Stepwise changes to a small helical binder for a lysozyme inhibitor

The target is a lysozyme inhibitor from Enterobacteriaceae, and the sequence shown may be one domain of it.

Target sequence: MKIFKVVLAILALFATGMKASYAYDLPKDVTLRCTDNETVFIHFGTDEPEGAVKDTVYLKLPDTETVNIPLRAARFVDNNKALRMDFVKIFDDHRAVVRKLLLEDGSYYKADNKTNKLMDCSVKNATY

Starting binder, the first parent: MSEEKLAELKARVKEHQEKNAPLLNSLPAGPKVKLSEETEEALKAYHKKYDEDYEEYKEIKKQ

A model of the two together, with the target as the first chain:
């Protein structure tokens, strides 16, 4: 019987006492091109995406926005094989820029802005 | 420097995210997502915690 299949207890143990295995594989910076032709830059830096304290992990949309879109949620899913990331920036006009990404097995996926279904993104550049 | 204090702060940030997961999950991806008054207030409160945590982070880094 595998102890880590107890979802809540395993997630709590991973959150409190386990180094994220993805910390060694994450780039400091990555540039993505997604199938909707959107270019996405992500700055991970040296900080873990889970529990990023401030705007130290952020996303940029160089073709459409001039501001950093900070990471506001990060969660390992699928038995820690995938990392979900929500980037959200609120503006004064009652709108937000929202991007949702998934990193699984070294591949990046982005939610489509209209359908919210995941699409493939290719890595155009990564700095380690 | 207290790596334990930094780890505790990051754990509280993770807990804050988990408590607010329904709010974040309900928010669609998009370039100009219109927010209801209720959703905007909830998101602003959620984001304010990050400002507070940043002030604590700076204090930890000074020690």
């Amino acid at each position: 019987m595998k102890i880590f299949k107890v979802v809540l207890a395993i997630l709590a143990l991973f959150a409190t006492g386990m180094k994220a295995s993805y910390a060694y594989d994450l780039p400091k910076d990555v540039t993505l091109r997604c199938t909707d032709n959107e270019t996405v830059f992500i700055h991970f830096g040296t900080d873990e995406p889970e529990g990023a304290v401030k705007d130290t992990v952020y996303l940029k949309l160089p073709d459409t926005e001039t501001v950093n879109i900070p990471l506001r949620a990060a969660r390992f899913v699928d038995n820690n094989k995938a990392l979900r990331m929500d980037f959200v920036k609120i503006f004064d006009d009652h709108r937000a820029v929202v991007r949702k990404l998934l990193l699984e097995d070294g591949s990046y996926y982005k939610a489509d802005n209209k359908t919210n279904k995941l699409m493939d993104c290719s890595v155009k550049n990564a700095t380690y | 420097m207290s790596e334990e204090k930094l780890a505790e702060l990051k754990a509280r940030v993770k807990e804050h995210q988990e408590k607010n997961a329904p709010l974040l999950n309900s928010l669609p991806a998009g370039p100009k997502v219109k927010l209801s008054e209720e959703t905007e207030e909830a998101l602003k409160a959620y984001h304010k915690k990050y400002d507070e945590d940043y002030e604590e982070y700076k204090e930890i880094k000074k020690q």

Every structure and every outcome below was computed, not measured, and the predicted effects on binding may be wrong.

The first step made three changes: aspartate in place of Asn25, asparagine in place of His47 and lysine in place of Tyr50. In the parent, Asn25, near the end of the first helix, only grazed the target's Arg84 and Lys100. His47, on the second helix, lay against the target's Arg72, Val88 and Ile90, and Tyr50, one turn further on, also covered Arg72. The complex between the target and the variant was predicted to be tighter than the parent's. Asp25 now formed salt bridges with the target's Arg75 and Arg84, despite sitting near Asp86, while Asn47 hydrogen-bonded to Arg72 and Lys50 still lay against it. A negative charge facing two arginines probably helped, though the three changes were not separated. This variant became the parent.

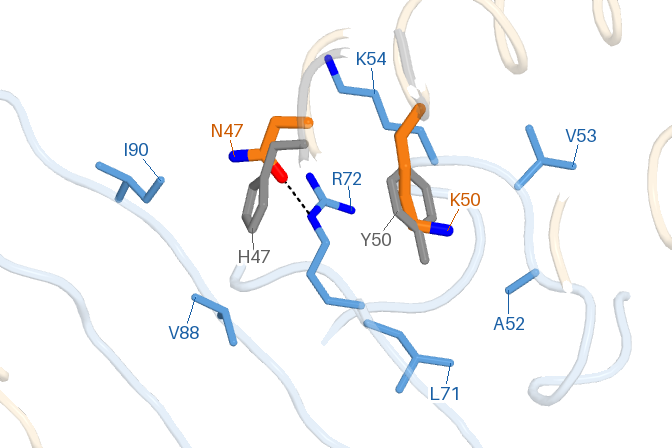
Close-up of lysine in place of Tyr50 and asparagine in place of His47, with the old side chains in gray, the new ones in orange and target residues, including Arg72, Val88 and Ile90, in blue. Throughout, dashed lines are the polar contacts of just the one model drawn; the text follows the consensus of the predictions, so the two can differ.

The next step put threonine in place of Leu24, tyrosine in place of Leu35 and aspartate in place of Glu40. Leu24 touched the target's Arg72 and held Lys100 through its backbone. Leu35, in the loop between the helices, covered the target's Ile90, His94, Arg95 and Ala96 and paired backbone to backbone with His94. Glu40 hydrogen-bonded to His94. Set against the parent, the triple variant was ranked far worse in the predictions. The model found no reliable placement for it, so there are no new contacts to read. Two leucines in contact with the target had become more polar, which may have cost greasy contact. The parent stayed.

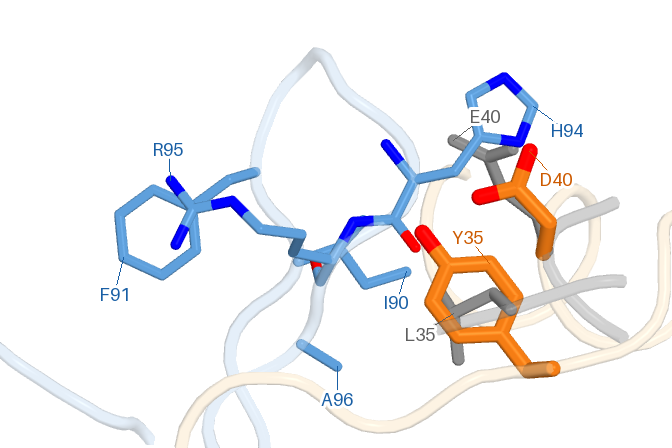
Close-up of tyrosine in place of Leu35 and aspartate in place of Glu40, beside the target's Ile90, His94, Arg95 and Ala96.

Then came glutamate in place of Leu27, aspartate in place of Pro31 and glutamine in place of Asn47. Leu27, at the start of the loop, lay on the target's Val88 and Val98, with its backbone bonded to Lys100. Pro31 rested on the target's Asn113, and Asn47 hydrogen-bonded to Arg72. Introduce these three together and what you get, by prediction, is a large decline in binding. Again no pose could be trusted. A charged glutamate is a poor match for two valines, which is a likely part of the loss, but the other two changes may share it. The parent was kept.

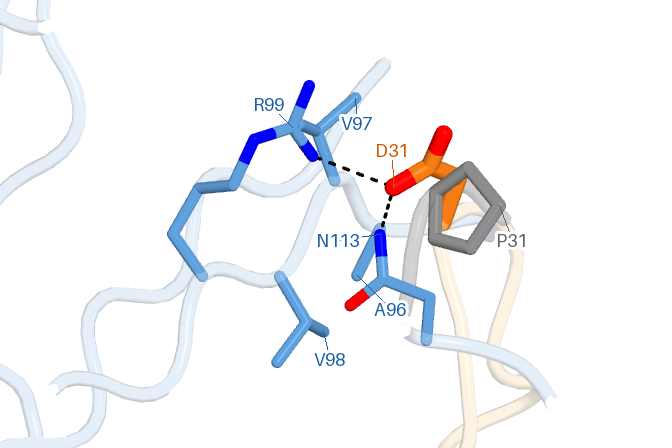
Close-up of aspartate in place of Pro31, near the target's Val98, Arg99 and Asn113.

The following step tried glutamate in place of Asp25, aspartate in place of Glu40 and glutamate in place of Lys44. Asp25 carried the salt bridges to the target's Arg75 and Arg84, Glu40 bonded to His94, and Lys44 made only slight contact with Ile90. Seemingly, the variant's affinity for the target was much lower than the parent's, as far as the model can tell. Without a dependable pose, the reason stays open. Two of the changes kept the charge and altered only side-chain length, so reach may matter at those positions, but nothing here isolates it. The parent did not change.

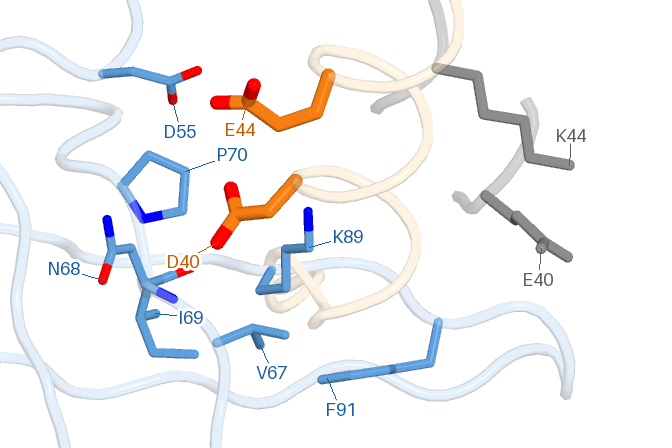
Close-up of aspartate in place of Glu40 and glutamate in place of Lys44, the variant laid onto the parent's pose, with target residues including Lys89 and Phe91.

Next were leucine in place of Ala29, histidine in place of Glu40 and tryptophan in place of Leu43. Ala29, in the loop, bonded through its backbone to the target's Asn116. Glu40 held His94, and Leu43, on the second helix, lay on Ile90. Within the binder, these changes were predicted to decrease affinity for the target greatly. Yet the new side chains touched more of it: Leu29 reached Val98, Lys100, Ala111, Asn113 and Asn116, and Trp43 spread over Arg72, Val88 and Ile90. The Leu27 backbone bond to Lys100 disappeared, as did Leu35's contact with Arg95. The added bulk may have pushed the loop off its best fit. The parent remained.

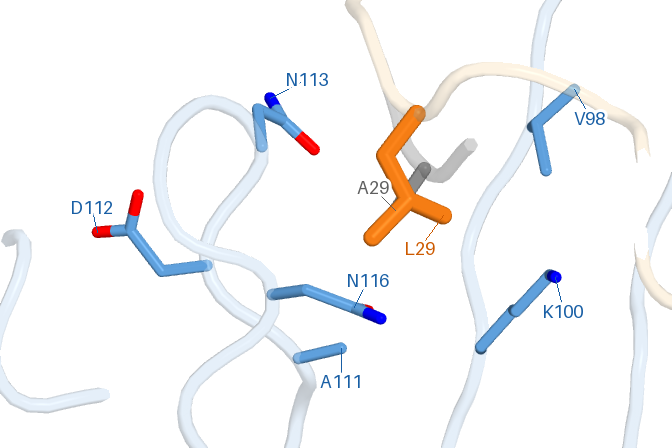
Close-up of leucine in place of Ala29, with the target's Val98, Lys100, Ala111, Asn113 and Asn116.

In the step after that, phenylalanine replaced Pro28, asparagine replaced Leu35 and aspartate replaced Tyr54. Pro28 brushed the target's Val98 and Asn116, Leu35 had its broad contact from Ile90 to Ala96, and Tyr54, far along the second helix, covered the target's Val53 and Lys54. For this variant, the predicted binding affinity declined sharply. The model gave no trustworthy pose. Leu35 and Tyr54 had both given way to smaller, more polar side chains, so lost contact area is a reasonable guess, with Phe28's part unknown. The parent held.

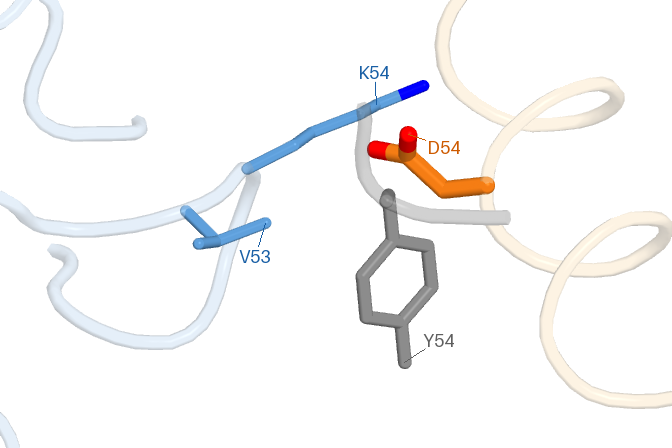
Close-up of aspartate in place of Tyr54, the variant laid onto the parent's pose, with the target's Val53 and Lys54.

The next step made two changes, isoleucine in place of Gln17 and tyrosine in place of Glu40. Gln17, midway along the first helix, lay on the target's Ala73 and Ala74 and hydrogen-bonded to the backbone of Ala74. Glu40 bonded to His94. The complex between the target and this variant was predicted to be tighter than the parent's. Ile17 gave up the hydrogen bond and lay on Ala73 and Arg75, while Tyr40 covered Ile90 and His94. The binder's Glu37 now hydrogen-bonded to His94, and Lys50 to the backbone of Ala52. Both new side chains offer more nonpolar surface, which probably suits these patches, though the pair was not split. This variant became the new parent.

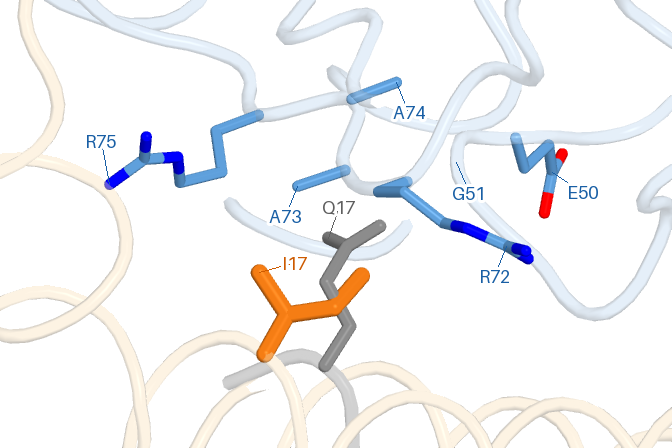
Close-up of isoleucine in place of Gln17, with the target's Ala73, Ala74 and Arg75.

Three changes followed: lysine in place of Leu24, alanine in place of Gly30 and methionine in place of Leu35. Leu24 bonded to the target's Lys100 through its backbone, Gly30 made backbone bonds to Val98 and Arg99, and Leu35 covered Ile90 through Ala96. Set against the parent, the variant was ranked far worse by the model. No pose was reliable. Lysine at 24 places a positive charge near the target's Arg72 and Lys100, a plausible source of repulsion, but the two loop changes could matter as much. The parent stayed as it was.

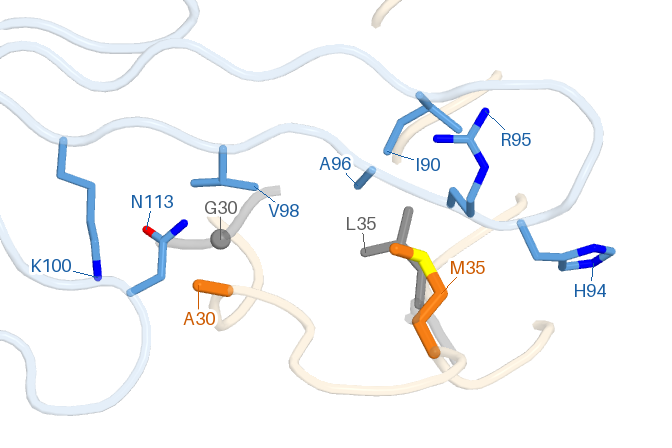
Close-up of methionine in place of Leu35 and alanine in place of Gly30, with target residues including Ile90, His94, Ala96 and Val98.

Next, methionine took the place of Glu37 and lysine the place of Asn47. Glu37, near the start of the second helix, hydrogen-bonded to the target's His94, and Asn47 both bonded to Arg72 and lay against it. Introduce this pair and what you get is a predicted decline in binding. Met37 still covered His94 but without the hydrogen bond, and Lys47 lay along Arg72 with like charges close together. Leu35 also lost its contact with Ile90. Repulsion at Arg72 probably contributed, along with the lost bond at His94. The parent was not replaced.

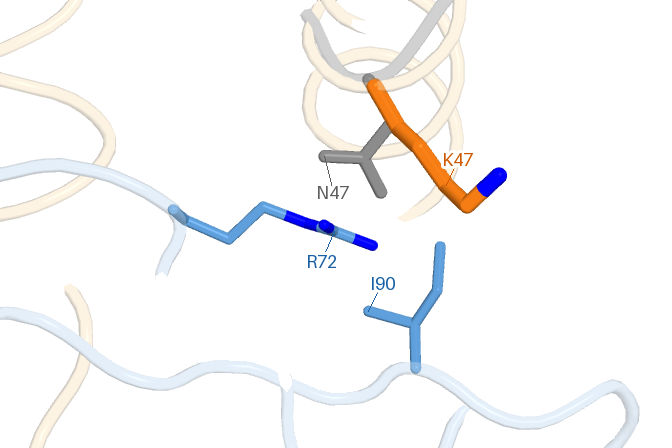
Close-up of lysine in place of Asn47, beside the target's Arg72 and Ile90.

The step that followed combined valine in place of Pro28, leucine in place of Lys34 and phenylalanine in place of Leu43. Pro28 and Lys34, both in the loop, had only light contact with the target, at Val98 and Asn116 and at His94 and Arg95 respectively. Leu43 lay on Ile90. Seemingly, the variant's affinity for the target was lower than the parent's, on the model's estimate. Leu34 now lay firmly on His94 and Arg95, and Phe43 covered Arg72, Val88 and Ile90. Against that, the Ala29 backbone bond to Asn116 was gone, and Val33 and Leu35 lost contact with Val98 and Ile90. The larger Phe43 may have displaced its neighbours. The parent carried on.

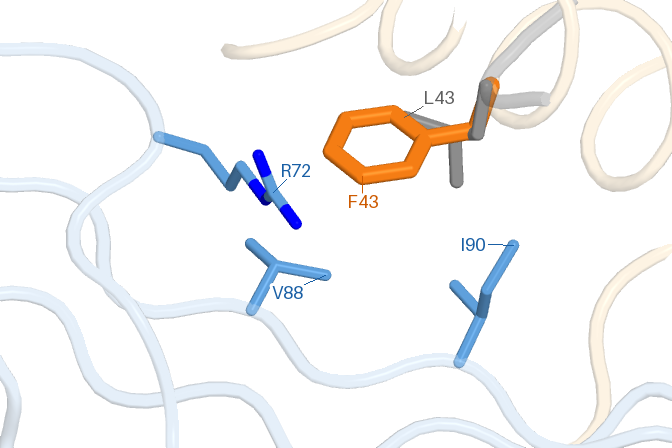
Close-up of phenylalanine in place of Leu43, with the target's Arg72, Val88 and Ile90.

Then glutamine replaced Lys10, serine replaced Gly30 and phenylalanine replaced Tyr54. Lys10, on the first helix, formed a salt bridge with the target's Glu50. Gly30 made its backbone bonds to Val98 and Arg99, and Tyr54 lay on Lys54. Within the binder, these changes were predicted to decrease affinity for the target by a large margin. Gln10 had no lasting contact, Ser30 kept both backbone bonds, and Phe54 moved to Val53. The whole pose shifted, and Val33 and Leu35 lost contact with Val98 and Ile90. Losing the charge pair at Glu50 is one likely cost. The parent was retained.

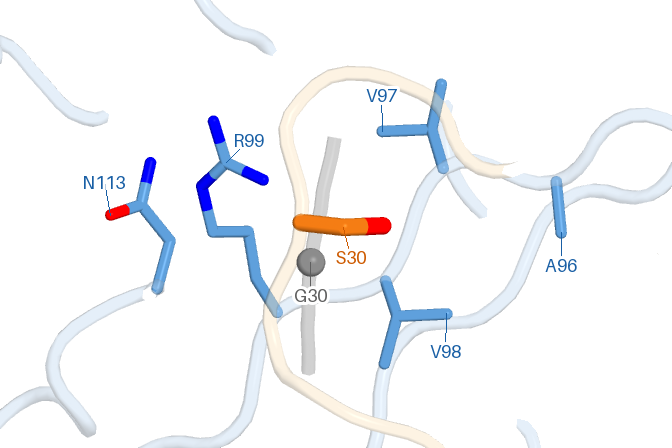
Close-up of serine in place of Gly30, with the target's Val98, Arg99 and Asn113.

The next step paired serine in place of Leu9 with isoleucine in place of Pro31. Leu9, on the first helix, lay on the target's Val53, and Pro31 on Asn113. For the variant, the predicted binding affinity declined. Ser9 made no stable contact, while Ile31 turned to the target's Leu61 and Val97. Val33 lost its hold on Ala96 and Val98, even as Lys10 gained a salt bridge with Glu48. Small, polar serine probably could not replace leucine against Val53, though Ile31 may also have disturbed the loop. The parent stood.

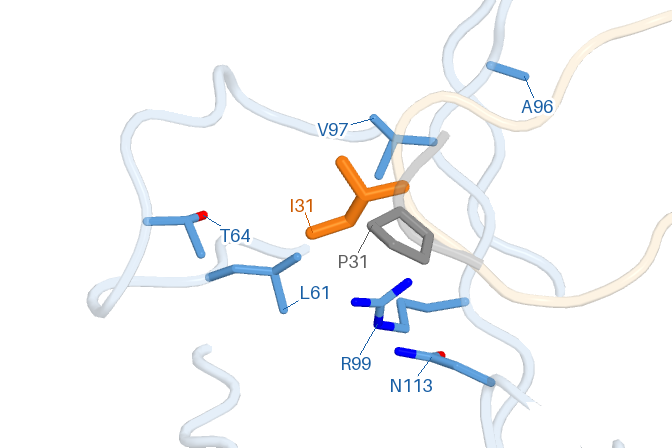
Close-up of isoleucine in place of Pro31, with target residues including Leu61, Val97 and Asn113.

After that came lysine in place of Leu24, valine in place of Ala29 and alanine in place of Asp53. Leu24 and Ala29 each made a backbone bond to the target, to Lys100 and Asn116, while Asp53, on the second helix, barely met Val53. The complex between the target and this variant was predicted to be much weaker than the parent's. No pose could be trusted. Lysine near the target's Arg72 and Lys100 again raises the possibility of repulsion, but the contacts cannot confirm it. The parent was unchanged.

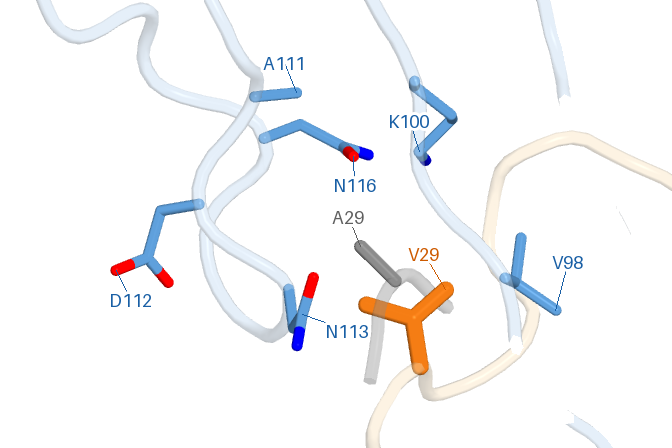
Close-up of valine in place of Ala29, with the target's Val98, Lys100, Ala111 and Asn116.

Phenylalanine in place of Leu9, aspartate in place of Asn47 and arginine in place of Tyr57 came next. Leu9 lay on the target's Val53, as did Tyr57 near the end of the second helix, and Asn47 held Arg72. Set against the parent, the variant was ranked far worse in the predictions. Asp47 did form a salt bridge with Arg72, but Phe9 moved to the target's Leu26, Arg57 found no lasting partner and the pose shifted. The two contacts lost at Val53 may have outweighed the new charge pair. The parent continued.

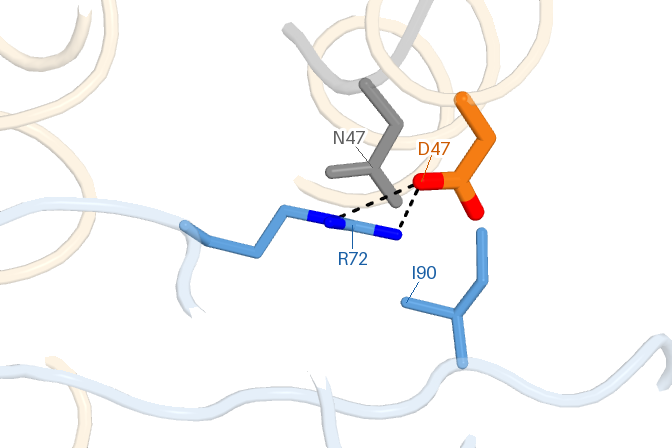
Close-up of aspartate in place of Asn47, beside the target's Arg72 and Ile90.

The next step put phenylalanine in place of Leu24, arginine in place of Lys49 and glutamate in place of Lys61. Leu24 held the target's Lys100 through its backbone, while Lys49 and Lys61, on the second helix, had no lasting contact. Introduce the three and what you get is a predicted improvement in binding. Phe24 kept the backbone bond and covered Arg72, Ala73, Asp86 and Val88. Arg49 and Glu61 still touched nothing steadily. The larger aromatic surface at 24 is the likeliest reason, although the changes were not tested apart. This variant became the parent.

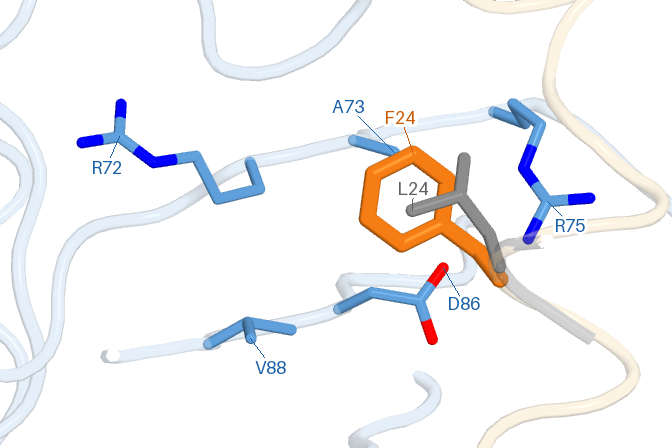
Close-up of phenylalanine in place of Leu24, with the target's Arg72, Ala73, Asp86 and Val88.

From this parent, asparagine replaced Ile17, glycine replaced Pro31 and leucine replaced Lys50. Ile17 lay on the target's Gly51, Ala73 and Arg75, and Pro31 on Asn113. Lys50 bonded to the backbone of Ala52 and lay against Arg72. Seemingly, the variant's affinity for the target was lower than the parent's, if the model is right. Asn17 bonded to the backbone of Ala74, but Leu50 only skimmed Arg72. The pose shifted, and Leu9 and Val13 left Val53 while Lys14 lost its salt bridge with Glu50. Leucine cannot replace the hydrogen bond that lysine made at 50, which may be part of the cost. The parent was kept.

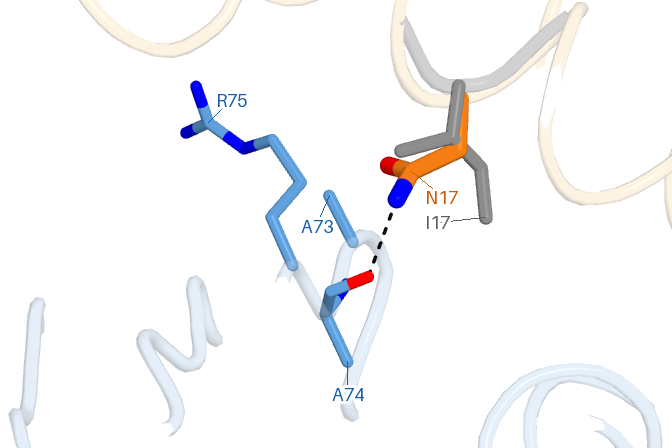
Close-up of asparagine in place of Ile17, the parent laid onto the variant's pose, with the target's Ala73, Ala74 and Arg75.

The next step tried tryptophan in place of Phe24, serine in place of Ala29 and tyrosine in place of Asn47. Phe24 covered Arg72, Ala73, Asp86 and Val88, Ala29 held Asn116 by its backbone, and Asn47 bonded to Arg72. Within the binder, these changes were predicted to decrease affinity for the target greatly. The contacts do not readily explain it. Trp24 kept all of Phe24's contacts, Ser29 gained hydrogen bonds to Asn113 and to the backbones of Val98 and Ala111, and Tyr47 bonded to the backbone of Val88. The only clear loss of nonpolar contact was Val33's with Ala96. The parent stayed in place.

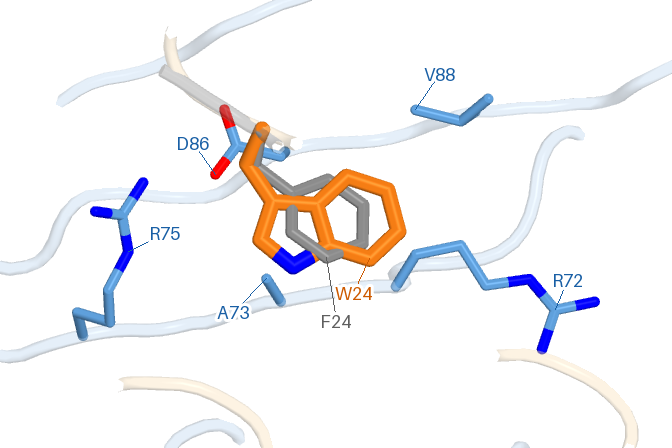
Close-up of tryptophan in place of Phe24, with the target's Arg72, Ala73, Asp86 and Val88.

The overall best was therefore the variant with Phe24, Arg49 and Glu61, which also carried Ile17, Asp25, Tyr40, Asn47 and Lys50 from earlier steps. It was predicted to bind far more tightly than the starting binder, with a confident modelled interface.

Best binder sequence: MSEEKLAELKARVKEHIEKNAPLFDSLPAGPKVKLSEETYEALKAYNKRKDEDYEEYKEIEKQ

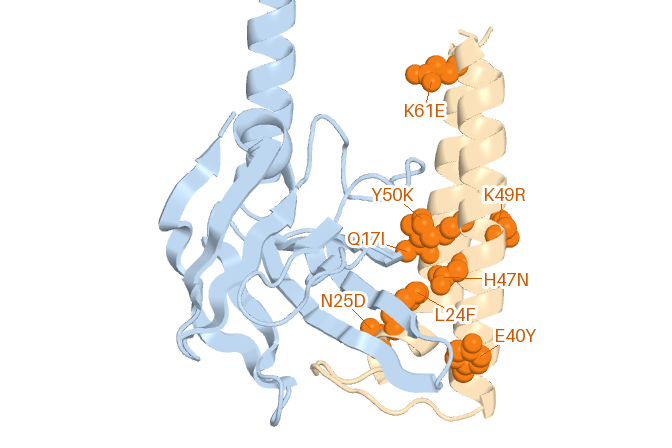
The whole final complex, with the target in pale blue, the binder in pale orange and the side chains that differ from the start shown as orange spheres.

Taken together, the predictions favor a binder that meets this target with three kinds of surface. On the first helix, they favor nonpolar side chains at 9, 13, 17 and 24, facing the target's Val53, Ala73, Arg75 and Val88. Phenylalanine was the best choice seen at 24; variants with threonine, lysine or tryptophan there all fell, always alongside other changes. Aspartate at 25 suits the target's Arg75 and Arg84, and positive side chains at 10 and 14 can pair with its acidic Glu48 and Glu50.

The loop from 27 to 35 is best left close to the parent. Leu27, Val33 and Leu35 supply nonpolar contact, while 27, 29, 30, 33 and 35 also bond through the backbone. Every variant altered at 27, 29, 30, 31 or 35 was predicted to be weaker, though never with one change alone, so the blame at any single position is unsettled.

On the second helix, the predictions favor Glu37 and Tyr40 around the target's His94, leucine at 43 on Ile90, asparagine at 47 and lysine at 50 near Arg72, and aromatic residues at 54 and 57 by Val53 and Lys54. What to avoid, on this evidence, is more positive charge facing Arg72, polar replacements for the greasy contacts, and extra bulk at 29 or 43. More contacts did not reliably mean a better prediction: several variants gained them and still fell, often as neighbouring loop contacts were lost.